# Shaping a nanobody against an OmpH family protein

A surface that mixes charged and greasy side chains poses an awkward problem: a binder must cover the hydrocarbon without stranding the charges away from water. This largely helical site, on an OmpH family outer membrane protein from a Saprospiraceae bacterium, sets glutamates and lysines among valines, leucines and isoleucines.

The target: MKHLFMVFFLFFIGFTMNGQKNITFINQQVENLEIQLVKKGEHLKLTTLQLEELSKIFNEKFERVQTVLAKYSVKSEVSKEMTKIEDEFTPKVESILTFNQRLALHNERKKPVKSSLE

The starting nanobody: QVQLVESGGGLVQAGGSLRLSCAASGNIHPVRTMGWYRQTPGSQRELVATILLLGGALAGNTNYVDSVKGRFTISGDNAKNTVYLQMSSLKPEDTAVYYCNLRQIVVEEIKRYDYWGQGTQVTVSS

Structures and binding effects alike are computed, not measured, and may be mistaken. Numbering runs sequentially along each chain, without an antibody scheme. Every substitution is in the binder, and each variant is built on and compared with the incumbent, the best design so far.

## Valine 31 to alanine, isoleucine 105 to histidine

Val31, in CDR1, rests against target Asn27 and Glu31. Ile105, in CDR3, meets target Val30, Glu31, Glu34 and Leu51, and its backbone hydrogen-bonds to Glu31.

The predicted grip loosens sharply, and no reliable pose emerges. Alanine offers less packing surface and histidine brings a polar ring to a partly greasy pocket, so either could be responsible.

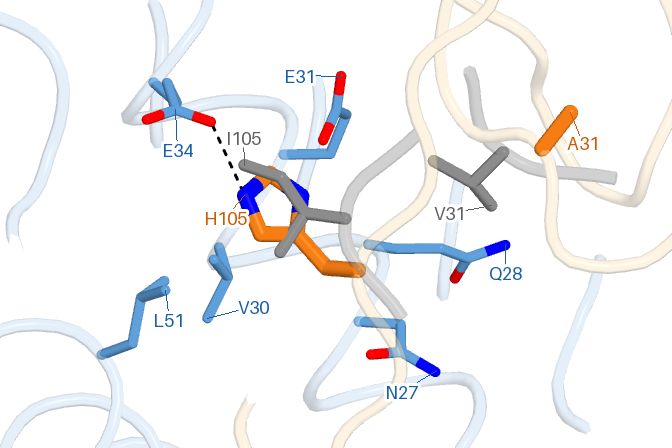
Isoleucine 105 to histidine and valine 31 to alanine near target Asn27, Val30 and Glu31, with old side chains gray, new ones orange and target residues blue. Here and below, any dashes link polar atoms that lie close in one sampled model; the text counts only contacts that most of the models share.

## Valine 31 to leucine, valine 107 to tyrosine, arginine 112 to glutamate

Val31 again changes. In CDR3, Val107 lies against target Ile26, Asn27 and Val30, while Arg112 forms a salt bridge with target Glu34 and hydrogen-bonds to the Leu46 backbone.

The modelled effect on binding is strongly detrimental, leaving the pose uncertain. Glutamate could repel Glu34, and the larger leucine and tyrosine may not fit.

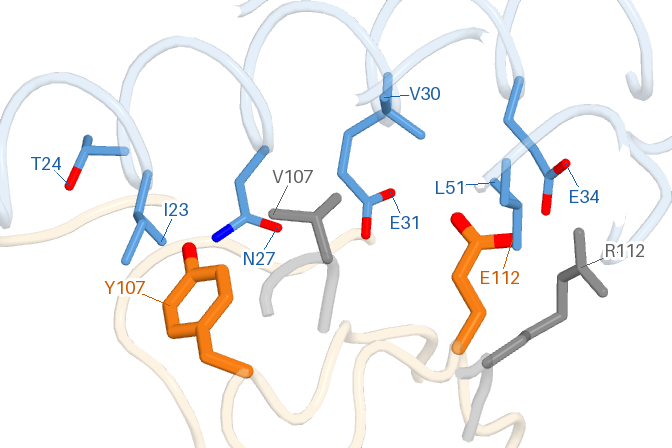
Valine 107 to tyrosine and arginine 112 to glutamate, overlaid on the incumbent's pose near target Asn27, Val30 and Glu34.

## Valine 106 to leucine, isoleucine 110 to glutamate

In CDR3, Val106 grazes target Asn27, and Ile110 sits against target Leu51 and Glu52.

The predicted outcome is a loss of affinity, with no dependable pose. An acid beside Leu51 and Glu52 plausibly trades hydrophobic contact for repulsion.

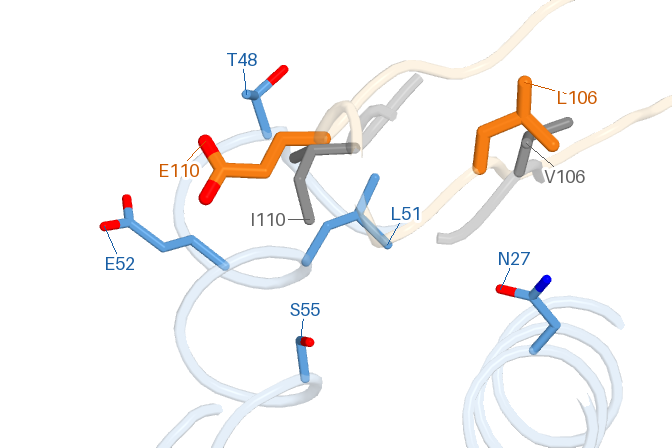
Isoleucine 110 to glutamate and valine 106 to leucine near target Asn27, Leu51 and Glu52.

## Histidine 29 to arginine, valine 31 to threonine, leucine 58 to glycine

His29 and Val31 both touch target Asn27, with Val31 also reaching Glu31. Leu58, in CDR2, has no lasting contact.

Against the incumbent, this variant is predicted to bind tighter, and it takes over. Thr31 contacts target Gln28 and Glu31, Arg29 brushes Ile23 and Asn27, and Gly58 makes no stable contact. Threonine's hydroxyl may suit these polar neighbors, though credit cannot be divided.

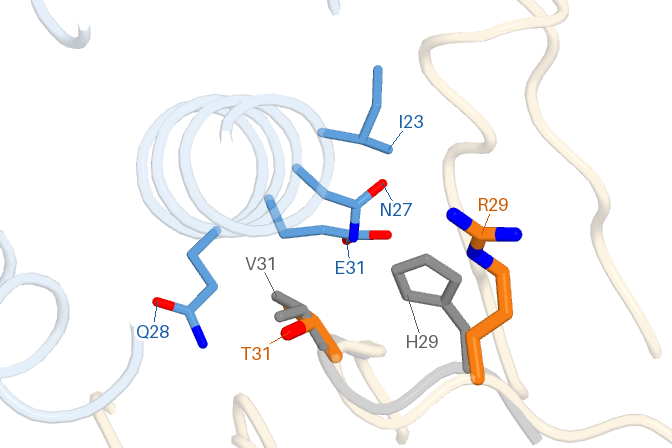
Valine 31 to threonine and histidine 29 to arginine near target Asn27, Gln28 and Glu31.

## Threonine 31 to isoleucine, glycine 55 to serine, isoleucine 105 to methionine

Thr31 touches target Gln28 and Glu31, Gly55 in CDR2 has no regular partner, and Ile105 fills the pocket by target Val30 and Leu51.

These substitutions are expected to lower binding greatly, and no pose is trustworthy. Methionine may be too long for the pocket, and isoleucine too bulky for position 31.

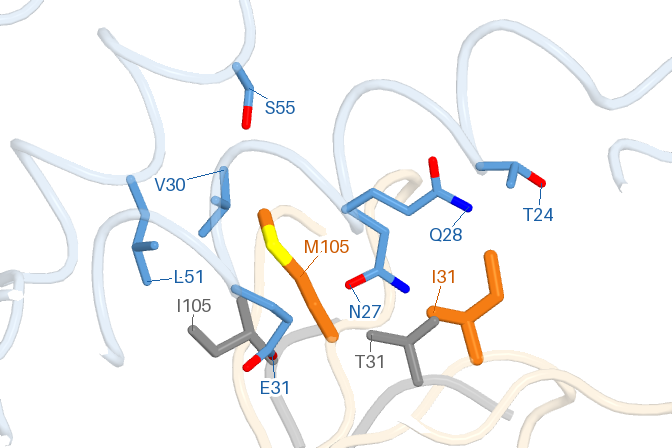
Isoleucine 105 to methionine and threonine 31 to isoleucine near target Gln28, Val30 and Leu51.

## Threonine 33 to serine, leucine 54 to tyrosine, glutamine 104 to glutamate

Thr33 in CDR1 hydrogen-bonds to target Glu31 and touches Ile35. Leu54 in CDR2 meets target Phe11, and Gln104 in CDR3 skims target Glu31.

With these in place, the modelled nanobody binds about as before, and the incumbent stays. Ser33 only brushes its partners, Glu104 remains marginal, and Tyr54 settles against target Gln28. Small losses and gains may cancel.

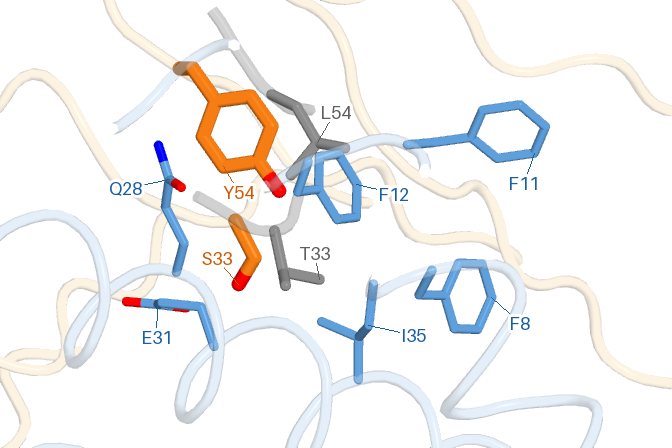
Leucine 54 to tyrosine and threonine 33 to serine near target Phe11, Gln28 and Glu31.

## Threonine 50 to glycine, isoleucine 110 to leucine, arginine 112 to glycine

Thr50 in CDR2 touches target Ile35, Ile110 covers target Leu51, and Arg112 pairs with target Glu34.

The computed grip weakens greatly, without a credible pose. The glycines remove a packing side chain and a salt bridge, likelier causes than the conservative leucine.

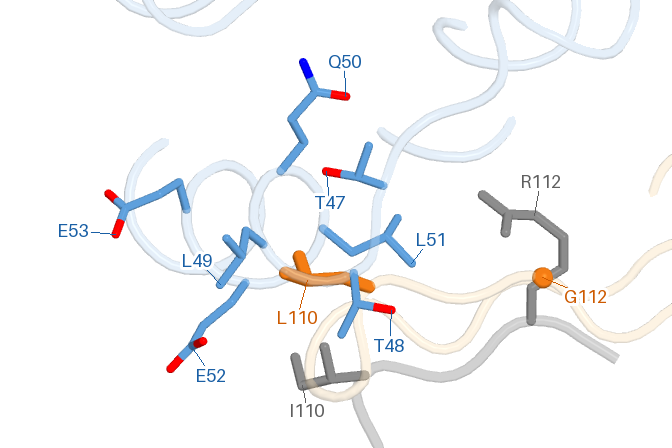
Isoleucine 110 to leucine and arginine 112 to glycine, overlaid on the incumbent's pose near target Thr48, Leu51 and Glu52.

## Alanine 57 to isoleucine, arginine 103 to asparagine

Ala57 in CDR2 has no persistent contact. Arg103 in CDR3 forms salt bridges with target Glu34 and Glu42.

The predicted effect is severely detrimental, and the pose is unresolved. Short, neutral asparagine probably cannot replace a charge spanning those acids.

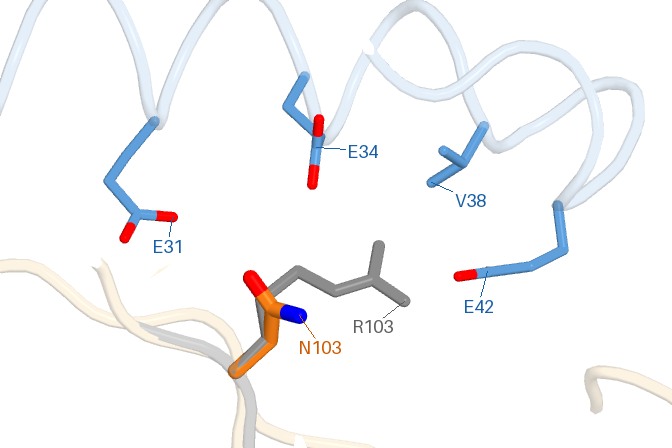
Arginine 103 to asparagine, overlaid on the incumbent's pose near target Glu34 and Glu42.

## Leucine 52 to isoleucine, glycine 55 to arginine

Leu52 in CDR2 lies across target Glu31, Asn32 and Ile35, while Gly55 has no partner.

The prediction is a loss of affinity. Ile52 retains only Asn32, and Arg55 finds nothing to hold. Branching nearer the backbone may shorten position 52's useful reach.

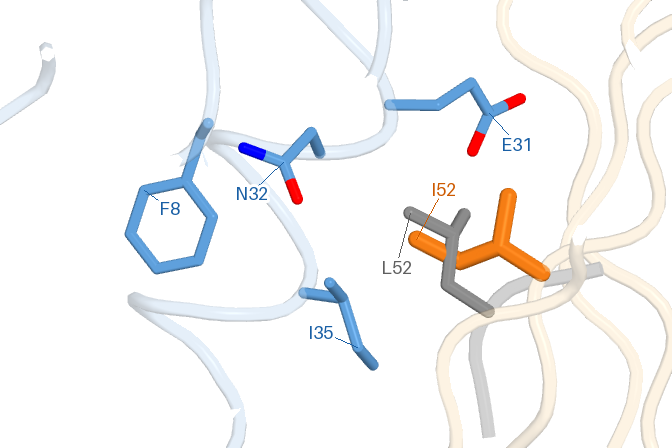
Leucine 52 to isoleucine near target Glu31, Asn32 and Ile35.

## Arginine 29 to aspartate, arginine 32 to valine, isoleucine 110 to arginine

In CDR1, Arg29 brushes target Ile23 and Asn27, and Arg32 skims Glu31. Ile110 rests on target Leu51 and Glu52.

This variant is predicted to bind far more weakly than the incumbent, with no settled pose. Arginine may cover Leu51 poorly, and CDR1 loses positive charge near an acidic surface.

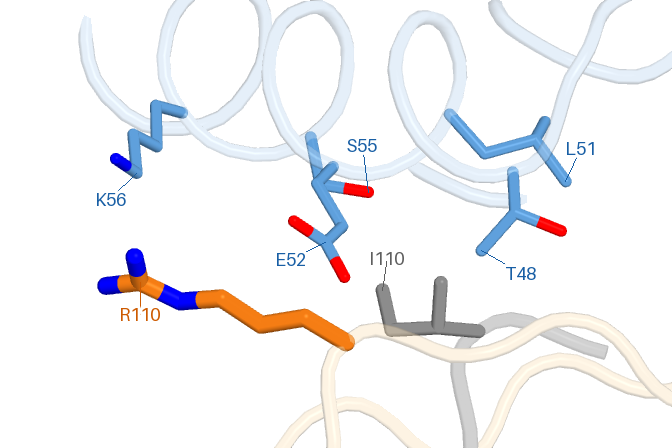
Isoleucine 110 to arginine near target Thr48, Leu51 and Glu52.

## Glycine 56 to glutamate, aspartate 114 to leucine

Gly56 in CDR2 makes no sustained contact. Asp114 in CDR3 sits close to the like-charged target Glu42.

The pair is computed to raise binding, and this variant becomes the incumbent. Leu114 just grazes Glu42, Glu56 finds no partner, and binder Arg103 regains packing against target Glu34. Relief of repulsion is the likeliest explanation.

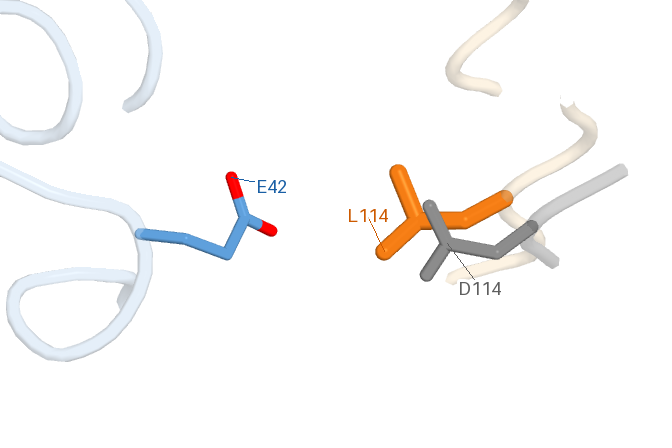
Aspartate 114 to leucine beside target Glu42.

## Isoleucine 105 to valine, isoleucine 110 to leucine

Ile105 occupies the pocket of target Val30, Glu31, Glu34 and Leu51. Ile110 touches target Thr48, Leu51 and Glu52.

The modelled binder holds on more tightly, and both substitutions carry forward. Each keeps its partners, while binder Leu54 gains target Phe12, Asn63 hydrogen-bonds to target Lys39, and Arg103 reaches target Val38. Subtly better seating is plausible, but the local contacts do not explain the gain.

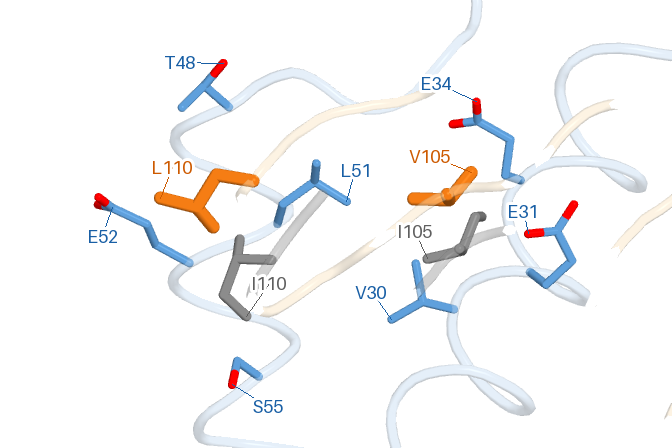
Isoleucine 105 to valine and isoleucine 110 to leucine near target Val30, Glu34, Leu51 and Glu52.

## Arginine 32 to serine, leucine 52 to phenylalanine, valine 105 to leucine

Arg32 grazes target Glu31, and Leu52 touches target Phe9, Glu31 and Asn32. Val105 fills its pocket, its backbone bonded to Glu31.

The predicted grip loosens sharply. Leu105 loses Glu34 and the backbone hydrogen bond, Phe52 swaps Phe9 for Ile35, and Ser32 has no partner. Binder Thr33 also loses its backbone bond to Glu31, suggesting that added bulk pries the loops away.

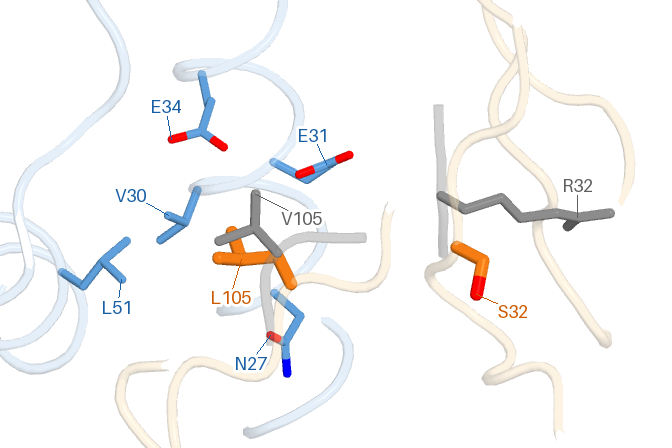
Valine 105 to leucine and arginine 32 to serine near target Val30, Glu31 and Glu34.

## Threonine 50 to methionine, valine 105 to threonine

Thr50 rests on target Ile35, and Val105 sits among target Val30, Glu31, Glu34 and Leu51.

The computed effect is strongly detrimental, despite new contacts. Met50 extends to target Val38 and Lys39, and Thr105 adds a hydrogen bond to Glu31 but loses packing on both glutamates. A hydroxyl may be costly in this pocket, or methionine may crowd the interface.

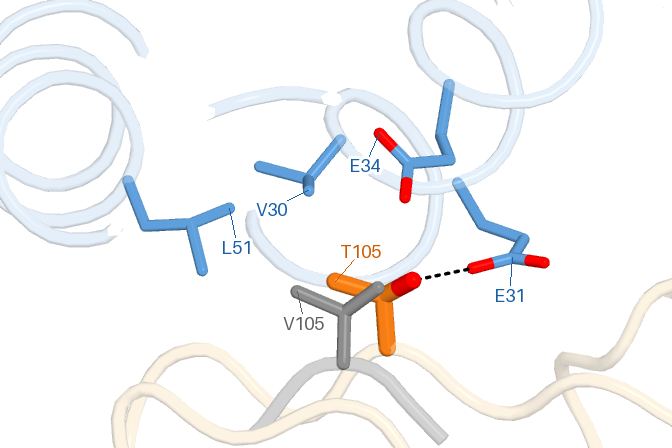
Valine 105 to threonine near target Val30, Glu31, Glu34 and Leu51.

## Arginine 32 to methionine, alanine 57 to tyrosine, leucine 110 to isoleucine

Arg32 skims target Glu31, Ala57 brushes target Phe12 and Gln28, and Leu110 covers target Thr48, Leu51 and Glu52.

The expected outcome is a loss of affinity. Met32 and Ile110 keep the same neighbors, and Tyr57 reaches target Thr16. These contacts reveal no clear cause, though losing a positive charge near Glu31 could contribute.

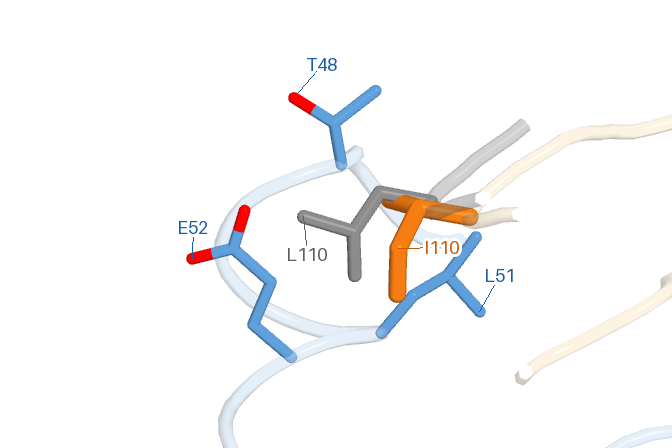
Leucine 110 to isoleucine near target Thr48, Leu51 and Glu52.

## Leucine 54 to glutamine, leucine 110 to proline

Leu54 lies against target Phe12 and Gln28, and Leu110 against target Thr48, Leu51 and Glu52.

This variant is predicted to bind much more weakly, and its pose shifts. Gln54 hydrogen-bonds to Gln28 but gives up Phe12, while Pro110 loses Thr48. Reduced hydrophobic cover and a constrained CDR3 backbone may both matter.

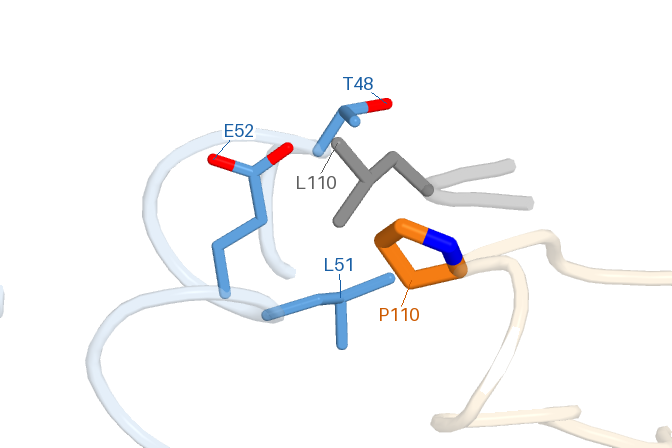
Leucine 110 to proline near target Thr48, Leu51 and Glu52.

## Alanine 59 to glycine, valine 107 to proline, leucine 110 to glutamate

Ala59 in CDR2 grazes target Phe12. Val107 contacts target Ile26, Asn27, Val30 and Ser55, with a backbone hydrogen bond to Asn27, and Leu110 covers target Leu51.

These substitutions are expected to lower binding greatly, leaving no reliable pose. Proline cannot donate a backbone hydrogen bond, and glutamate may again repel target Glu52.

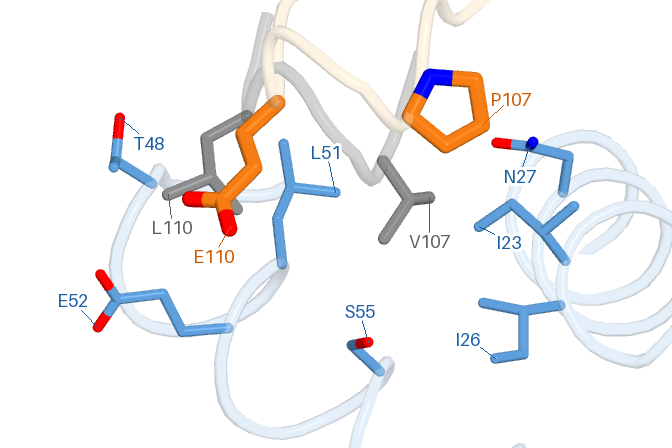
Valine 107 to proline and leucine 110 to glutamate, overlaid on the incumbent's pose near target Asn27, Leu51 and Glu52.

## What this target wants

The best design carries Arg29, Thr31, Glu56, Gly58, Val105, Leu110 and Leu114, and is predicted to bind far better than the start.

Its sequence: QVQLVESGGGLVQAGGSLRLSCAASGNIRPTRTMGWYRQTPGSQRELVATILLLGEAGAGNTNYVDSVKGRFTISGDNAKNTVYLQMSSLKPEDTAVYYCNLRQVVVEELKRYLYWGQGTQVTVSS

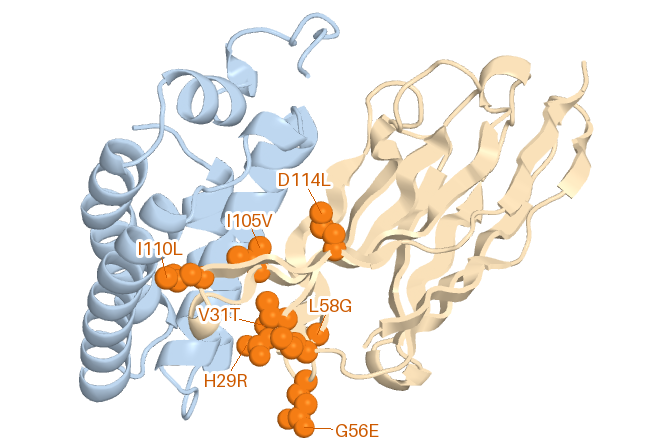
The whole final complex, with the target pale blue, the binder pale orange and side chains that differ from the start as orange spheres.

The predictions favor a CDR3 that lays compact aliphatic side chains over target Ile26, Val30 and Leu51: valines at 105 and 107, and leucine at 110, with backbone hydrogen bonds to target Glu31 and Asn27. They favor arginines at 103 and 112 to pair with target Glu34, with Arg103 also bridging to Glu42, and a neutral residue at 114. Elsewhere, threonines at 31 and 33 suit target Glu31, Thr50 meets Ile35, and leucines at 52 and 54 reach Phe9 and Phe12.

The predictions disfavor longer or polar side chains at 105, charges at 110, prolines at 107 or 110, and loss of either CDR3 arginine. Because substitutions always came in groups, each preference is an inference.